# Tuning a nanobody against an archaeal HNH endonuclease

Target, an archaeal HNH endonuclease (possibly one domain of it): MHKYKVPRQEEKCVICDRLRESESLYCKYHRLAYERLKSGYNEWRKRKKNITWSKYLDVVYNNKYTGKWIKEVIEGIRRGKHEGKT

Starting nanobody (VHH): EVQLVESGGGLVQPGGSLRLSCAASGRTSSRYDMGWFRQAPGKGRELVASIDSTGGFPYYPDSVEGRFTISRDNAKRMVYLQMNSLRAEDTAVYYCAAGLELFYEKYAKYWGQGTQVTVSS

Backbone model:
Amino acid sequence: MHKYKVPRQEEKCVICDRLRESESLYCKYHRLAYERLKSGYNEWRKRKKNITWSKYLDVVYNNKYTGKWIKEVIEGIRRGKHEGKT
Amino acid sequence: EVQLVESGGGLVQPGGSLRLSCAASGRTSSRYDMGWFRQAPGKGRELVASIDSTGGFPYYPDSVEGRFTISRDNAKRMVYLQMNSLRAEDTAVYYCAAGLELFYEKYAKYWGQGTQVTVSS
Repeated sequence: MHKYKVPRQEEKCVICDRLRESESLYCKYHRLAYERLKSGYNEWRKRKKNITWSKYLDVVYNNKYTGKWIKEVIEGIRRGKHEGKT
Repeated sequence: EVQLVESGGGLVQPGGSLRLSCAASGRTSSRYDMGWFRQAPGKGRELVASIDSTGGFPYYPDSVEGRFTISRDNAKRMVYLQMNSLRAEDTAVYYCAAGLELFYEKYAKYWGQGTQVTVSS
């Protein structure tokens, strides 16, 4: 736990209050979840399914066994789409 | 310093194809995603393809999935967007971008000046 100061907004994970890892928008935990999410999508595509990223995210998000870190990453991706305008 | 220069835009008939290229000069961070955004007249800029630094994770929104393909050649420092089955709604200025995460446009750090794609009969 950091004891020096409250992180500024640009130093924090885009999802939570933890500090970002170097060269990442995520803290340690959400970065690992994001990597697992991407890896899972690539494995699904190898089976030649016509699955889009958006549909994959819906399937994973609605799975009751999906962990909270992965669900939080999916929520952040969805918020980013709404905030992606100029 | 990174500079991104797009090329390959133009006028094409509906159903046609174009291939956009983006040349990166300078050193892009080893962790930067590369991608393509587009902006139609009177609309906001939207992500249409991104690819991670390894080239292993291409991403597309539903509107272009199956029609557009992003790729990168790290040895030549090039990023490509193959656009097939073009429609009038694909008419826009296309921008190459680089950043740590391109799902959030505000975190795209470098932008090209854009290349016009016009799909018209």

The site combined a loop region of the target (Val14, Glu23, Leu25) with a helical surface (Tyr34, Lys38, Tyr41, Asn42, Trp53, Gly76, Ile77, Gly80). The binder's CDR2 lay against target Tyr41 and Trp53, CDR1 reached target Glu23, and CDR3 spanned both loops and helices.

All structures and binding changes here were predicted by computation, not observed in experiments. Numbering is sequential along each chain rather than by an antibody scheme. Every mutation was in the binder, and "the template" means the best design so far.

## 1. R31A/D52H/Y59F

In the starting binder, Arg31 lay against target Glu23, close to the target's own Arg31. Binder Asp52 grazed target Lys38, and Tyr59 rested on target Trp53. The candidate was predicted to bind worse and was dropped. It had no reliable pose, so the loss could not be traced to any contact.

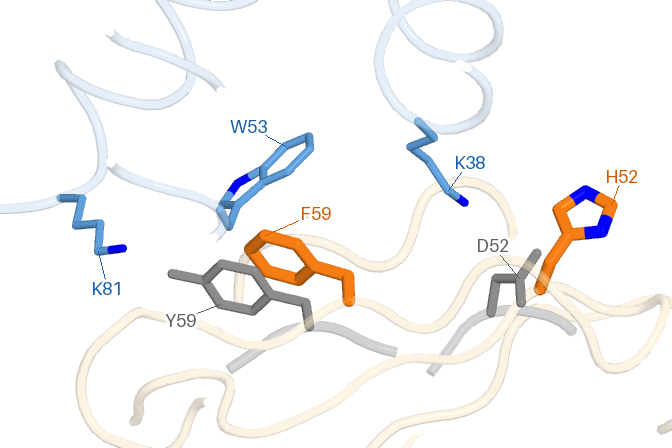
Y59F and D52H near target Lys38, Trp53 and Lys81, with old side chains gray, new ones orange and target residues blue. Dashes in these pictures mark polar contacts in a single prediction; the discussion ignores those that don't recur across predictions.

## 2. E105P

Glu105 in CDR3 only brushed target Gly84. With proline, the modelled interaction got much stronger, and this became the template.

Pro105 itself merely skimmed target Gly80 and Gly84. Its neighbor Tyr104, however, gained packing against target Leu25 and Tyr26, and exchanged a hydrogen bond to the target Gly76 backbone for one to Tyr26. Proline restricts backbone rotation, so it probably helped by shaping the loop around Tyr104.

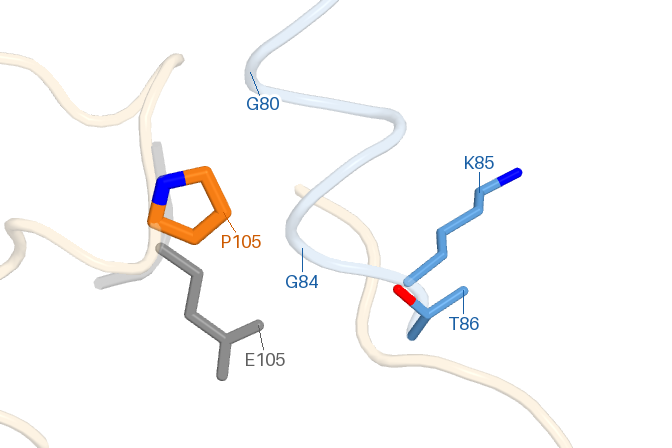
E105P beside target Gly80, Gly84, Lys85 and Thr86.

## 3. F103Y

Phe103 in CDR3 sat among target Tyr34, Trp53 and Ile77. Adding a hydroxyl was expected to reduce affinity sharply, so the template stayed.

Tyr103 kept those partners, but binder Phe57 slid from target Tyr41 and Trp53 toward Asn42, and binder Gly56 lost its backbone hydrogen bond to that asparagine. The longer side chain may have nudged CDR2 out of place.

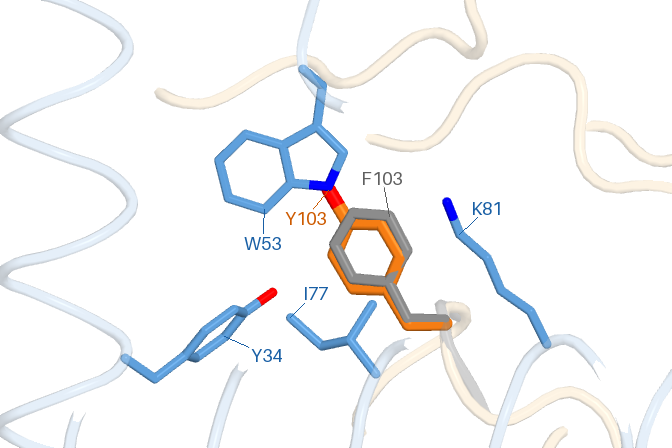
F103Y among target Tyr34, Trp53, Ile77 and Lys81.

## 4. F57Y/F103H/Y104N

Phe57 in CDR2 contacted target Lys38, Tyr41 and Trp53, sharing the tryptophan with binder Phe103. Binder Tyr104 bridged target Val14, Leu25 and Tyr26 to Gly76, Ile77 and Gly80. This candidate underperformed badly in silico and was discarded.

No dependable pose emerged. Asparagine seems too small to replace that bridge, although the other mutations may also have contributed.

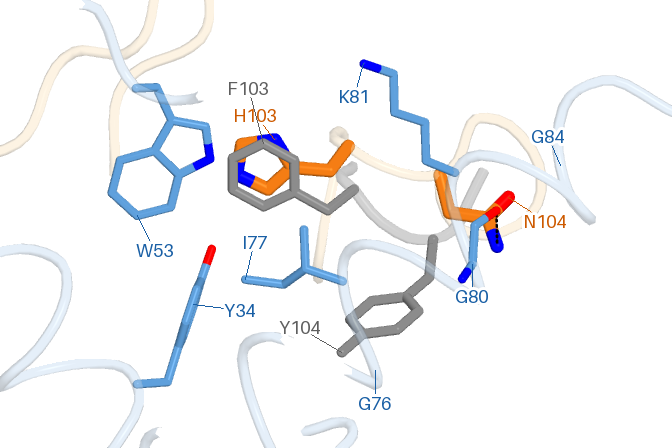
Y104N and F103H with target Tyr34, Trp53, Gly76, Ile77 and Gly80.

## 5. F57I

The binder's Phe57 ring lay against target Lys38, Tyr41 and Trp53. Isoleucine was predicted to destabilize the complex and was not kept.

Ile57 touched target Tyr41 and Asn42 but missed Trp53. Binder Tyr59 picked up target Lys38 and Tyr41, while binder Gly56 lost its hydrogen bond. A short, branched side chain probably could not span this aromatic patch as a flat ring did.

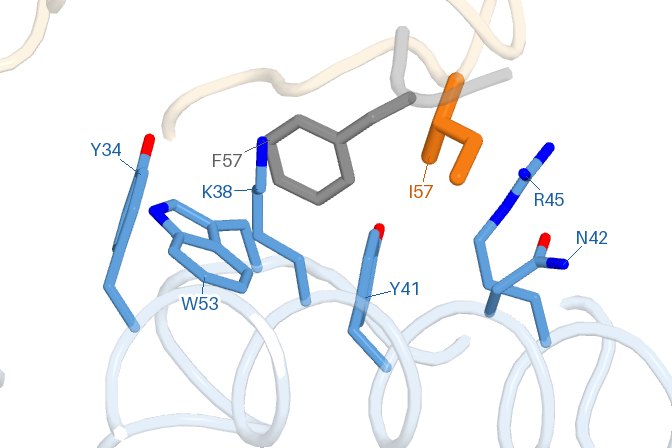
F57I with target Lys38, Tyr41, Asn42 and Trp53.

## 6. F57P/E101D/Y104R

Binder Phe57 covered the aromatic patch and Tyr104 bridged loops and helix, while Glu101 in CDR3 touched target Leu25 and hydrogen-bonded to target Tyr34. The modelled interaction got far weaker, leaving the template unchanged.

The binder could not be placed with confidence. Removing both rings and shortening the acid plausibly disturbed several parts of the interface together.

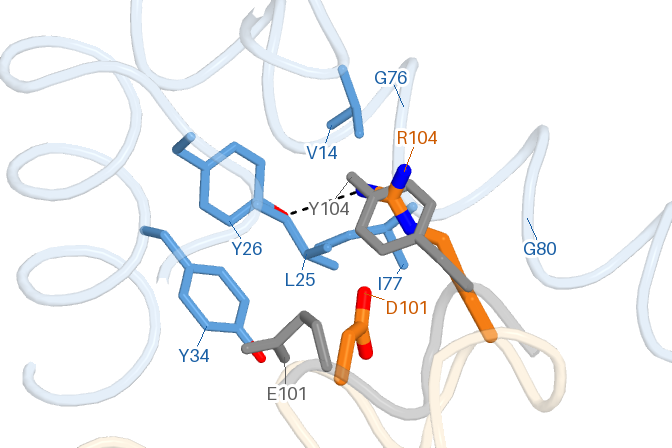
Y104R and E101D near target Val14, Leu25, Tyr26 and Tyr34.

## 7. L100F

Leu100 in CDR3 rested on target Glu23, Ser24 and Leu25. Phenylalanine was expected to enhance affinity, and it joined Pro105 in the template.

Phe100 contacted only target Glu23 and Ser24. Next to it, Glu101 gave up its hydrogen bond to target Tyr34 and bonded to target Ser24 and the Leu25 backbone. The ring may have seated CDR3 so that this carboxylate could engage the target loop.

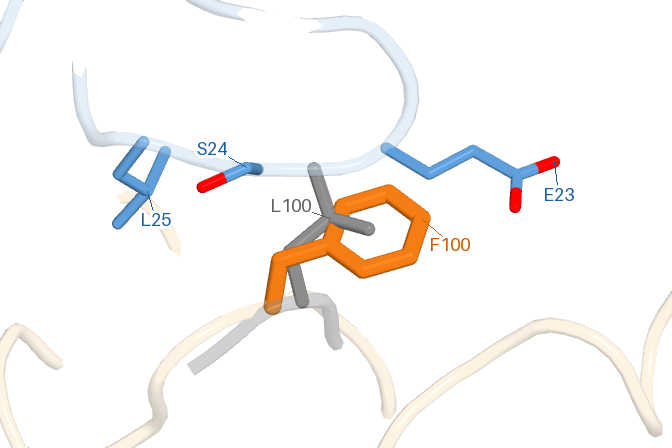
L100F against target Glu23, Ser24 and Leu25.

## 8. S29F/D33G/F103D

In this template, Ser29 and Asp33 of CDR1 had no persistent target contact. Binder Phe103 touched target Tyr34, Trp53, Ile77 and Lys81, with a backbone hydrogen bond to the lysine. Predicted binding was essentially unchanged, so the template stood.

Phe29 and Gly33 found no lasting partners. Asp103 hydrogen-bonded to target Tyr34 and Trp53 while still touching Ile77, and framework Asp62 gained a salt bridge to target Lys55. Tyrosine's hydroxyl and tryptophan's NH can both donate to a carboxylate, which may explain how an aromatic pocket accommodated an acid.

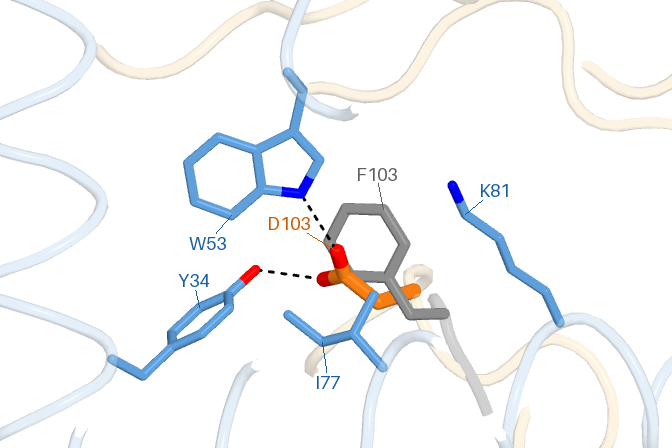
F103D among target Tyr34, Trp53, Ile77 and Lys81.

## 9. F100L/Y104R/P105Y

In CDR3, Phe100 lay on target Glu23 and Ser24, Tyr104 hydrogen-bonded to target Tyr26 and the Ile77 backbone, and Pro105 touched target Gly84. The candidate was predicted to bind much worse and was set aside.

Its pose was too uncertain to interpret. It reversed L100F, removed the helpful proline and replaced the bridging ring, any of which could have mattered.

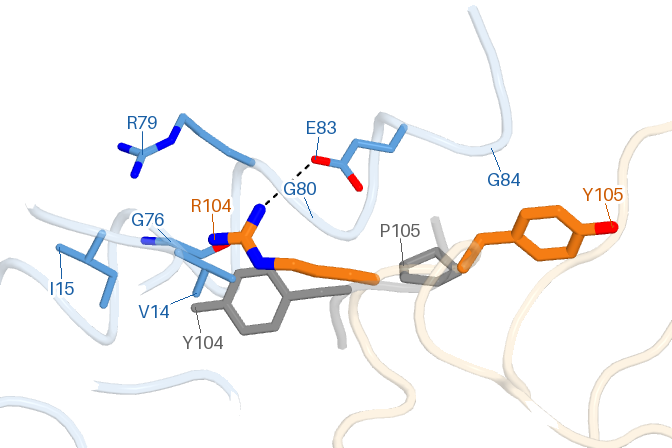
Y104R and P105Y near target Val14, Gly76, Gly80, Glu83 and Gly84.

## 10. F100K

Binder Phe100 leaned on target Glu23 and Ser24. Lysine was predicted to destabilize the complex greatly, so phenylalanine stayed.

Lys100 touched target Glu23, Ser24 and Leu25 without forming a salt bridge. Binder Glu101 switched its hydrogen bond from target Ser24 back to Tyr34, and binder Phe57 lost target Tyr41 and Trp53. Despite the nearby acid, a ring apparently positioned the binder better than a flexible cation.

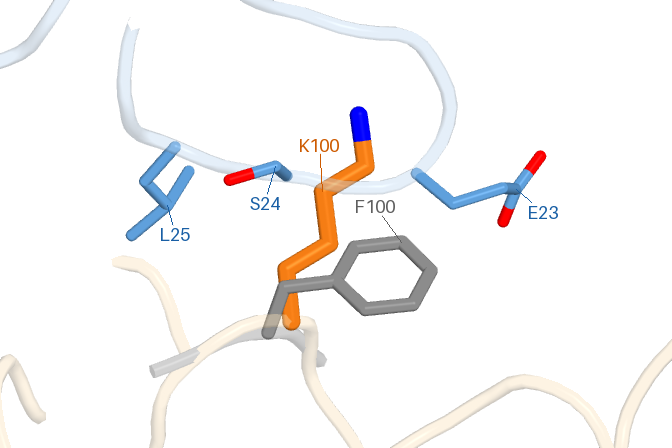
F100K beside target Glu23, Ser24 and Leu25.

## 11. D33G

Asp33 in CDR1 had no regular partner on the target. With glycine there, the candidate underperformed heavily in silico and was dropped.

Gly33 made no steady contact either, yet binder Phe57 left target Tyr41 and Trp53 for Asn42, and binder Tyr104 lost its hydrogen bond to target Tyr26. Direct contacts do not explain this; glycine may have loosened the support for neighboring loops.

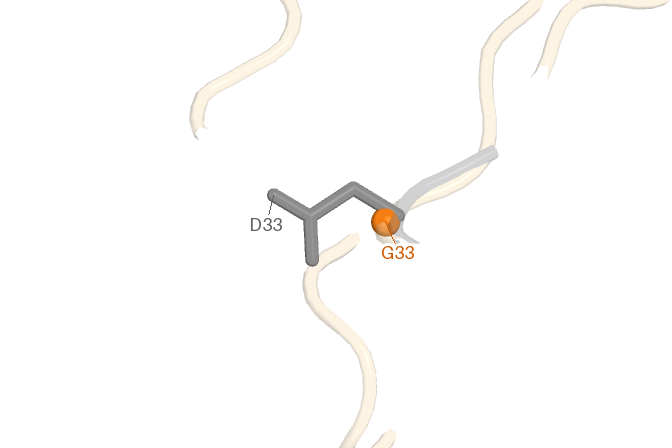
D33G, with no target residue close enough to draw.

## 12. F57L

Binder Phe57 spanned target Lys38, Tyr41 and Trp53. A large reduction in affinity was expected with leucine, and the template was retained.

Leu57 kept target Lys38 and Tyr41 but missed Trp53, and binder Tyr104 lost its packing against target Ile77. Isoleucine had also missed the tryptophan, suggesting that position 57 needed the ring's reach and shape as well as hydrophobicity.

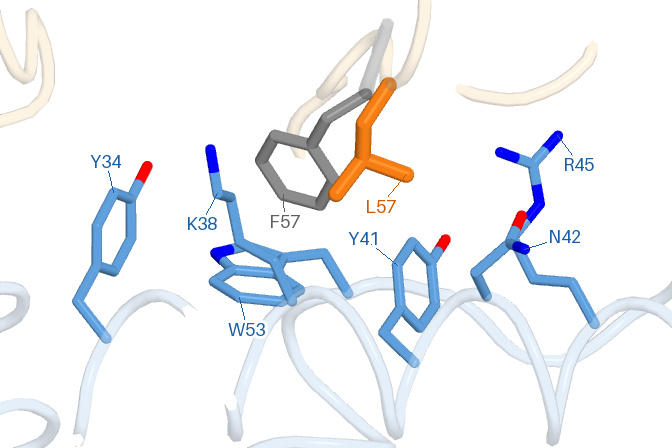
F57L with target Lys38, Tyr41, Asn42 and Trp53.

## 13. R31Y/F57Y/Y107F

Binder Arg31 now formed a salt bridge with target Glu23. Phe57 of CDR2 occupied the aromatic patch, and Tyr107 of CDR3 contacted target Val14, Arg20 and Leu25. The modelled interaction became much weaker, and none of the mutations was kept.

No trustworthy pose was available. Losing the salt bridge is a possible cause, but the hydroxyl added at 57 or removed at 107 could also have been responsible.

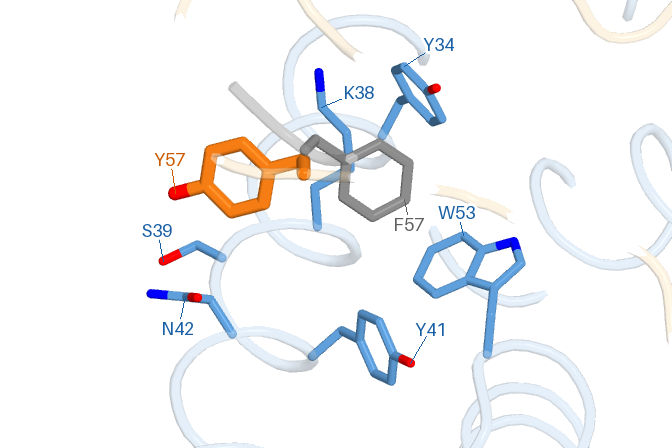
F57Y near target Lys38, Tyr41, Asn42 and Trp53.

## 14. E101D/Y104L/Y107M

These CDR3 residues all touched target Leu25, with Glu101 also hydrogen-bonding to target Ser24 and Tyr104 to target Tyr26. Binding was predicted to be far worse, so the template remained.

The new contacts could not be assigned reliably. Aspartate has less reach than glutamate, and leucine and methionine lack tyrosine's ring and hydroxyl, so the fit around the target loop probably suffered.

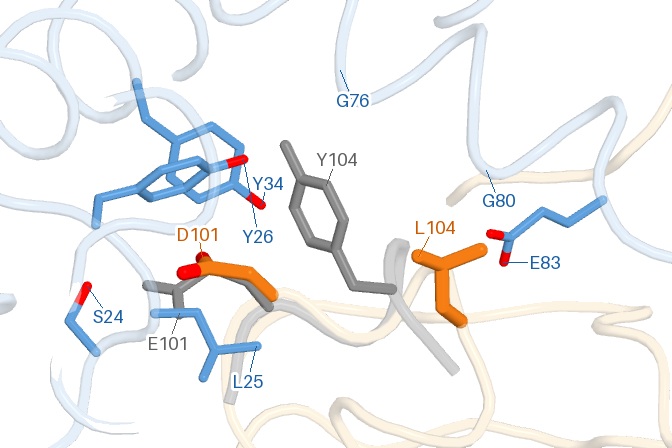
Y104L and E101D with target Ser24, Leu25, Tyr26 and Tyr34.

## 15. D52E/F57D/Y104V

Asp52 in CDR2 formed a salt bridge with target Lys38, beside binder Phe57 on the aromatic patch, while binder Tyr104 linked loops and helix. The combination was predicted to destabilize the complex severely and was rejected.

The binder adopted a different pose. Glu52 grazed target Tyr41 and Trp53, Asp57 skimmed target Thr52 and Trp53, and Val104 sat on target Gly80 and Glu83. Losing both rings likely removed anchors for the original orientation.

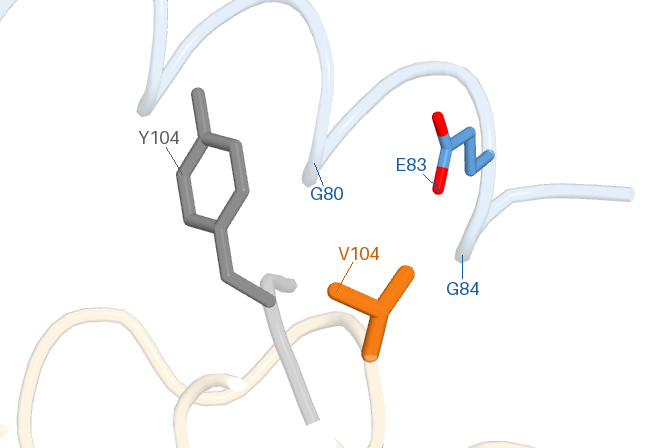
Y104V near target Gly80, Glu83 and Gly84, with the old binder laid onto the new pose.

## 16. D33G/P58M/F103D

Neither Asp33 in CDR1 nor Pro58 in CDR2 touched the target consistently, while binder Phe103 sat among target Tyr34, Trp53, Ile77 and Lys81. This candidate outperformed the template in silico and replaced it.

Asp103 again hydrogen-bonded to target Tyr34 and Trp53, Met58 just reached target Tyr41, and Gly33 had no steady contact. D33G had been harmful alone, so its effect evidently depended on its companions. The edge over candidate 8 could reflect adding Met58 or keeping Ser29, and F103D was never tested by itself.

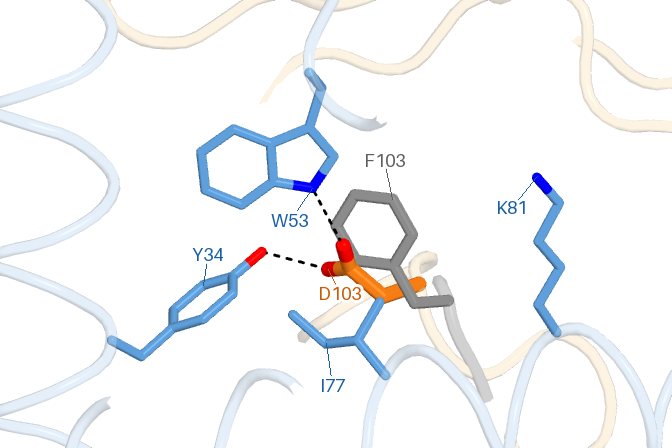
F103D with target Tyr34, Trp53, Ile77 and Lys81.

## What the predictions favor

The best design was candidate 16, carrying D33G/P58M/L100F/F103D/E105P. It was predicted to bind far better than the start, with a confidently modelled interface.

Final sequence: EVQLVESGGGLVQPGGSLRLSCAASGRTSSRYGMGWFRQAPGKGRELVASIDSTGGFMYYPDSVEGRFTISRDNAKRMVYLQMNSLRAEDTAVYYCAAGFELDYPKYAKYWGQGTQVTVSS

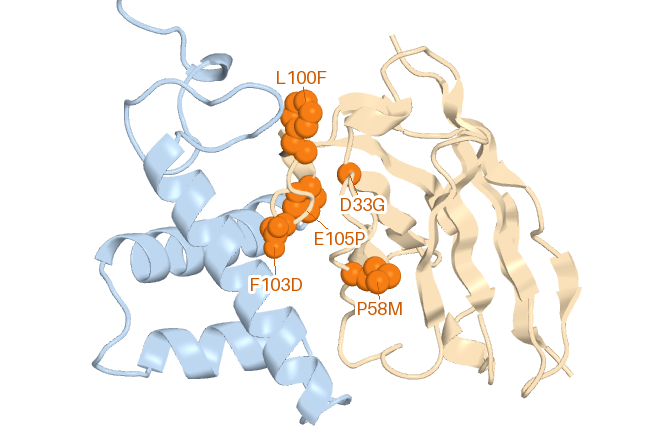
The whole final complex, with the target pale blue, the binder pale orange and side chains that differ from the start as orange spheres.

In CDR2, the predictions favor phenylalanine at 57, spanning target Lys38, Tyr41 and Trp53. In CDR3, they favor tyrosine at 104, lying across the target's helical glycines and hydrogen-bonding to its Tyr26, with proline at 105. Every candidate replacing binder Tyr104 fared much worse, though all carried other mutations.

Against the target loop from Glu23 to Leu25, the preferred binder offers a phenyl ring at 100, a hydrogen-bonding glutamate at 101 and tyrosine at 107. Position 103 can meet target Tyr34 and Trp53 through phenylalanine packing or, as it did alongside Gly33 and Met58, through aspartate hydrogen bonds. Around this core, binder Arg31, Asp52, Asp62, Glu65 and Lys106 formed modelled salt bridges with target Glu23, Lys38, Lys55, Arg45 and Glu83, respectively.

The predictions argue against leucine or isoleucine at 57, lysine at 100, tyrosine at 103 and glycine at 33 on its own. Each of these cost binder position 57 its contact with target Trp53, so that contact is worth checking even after a mutation in another loop.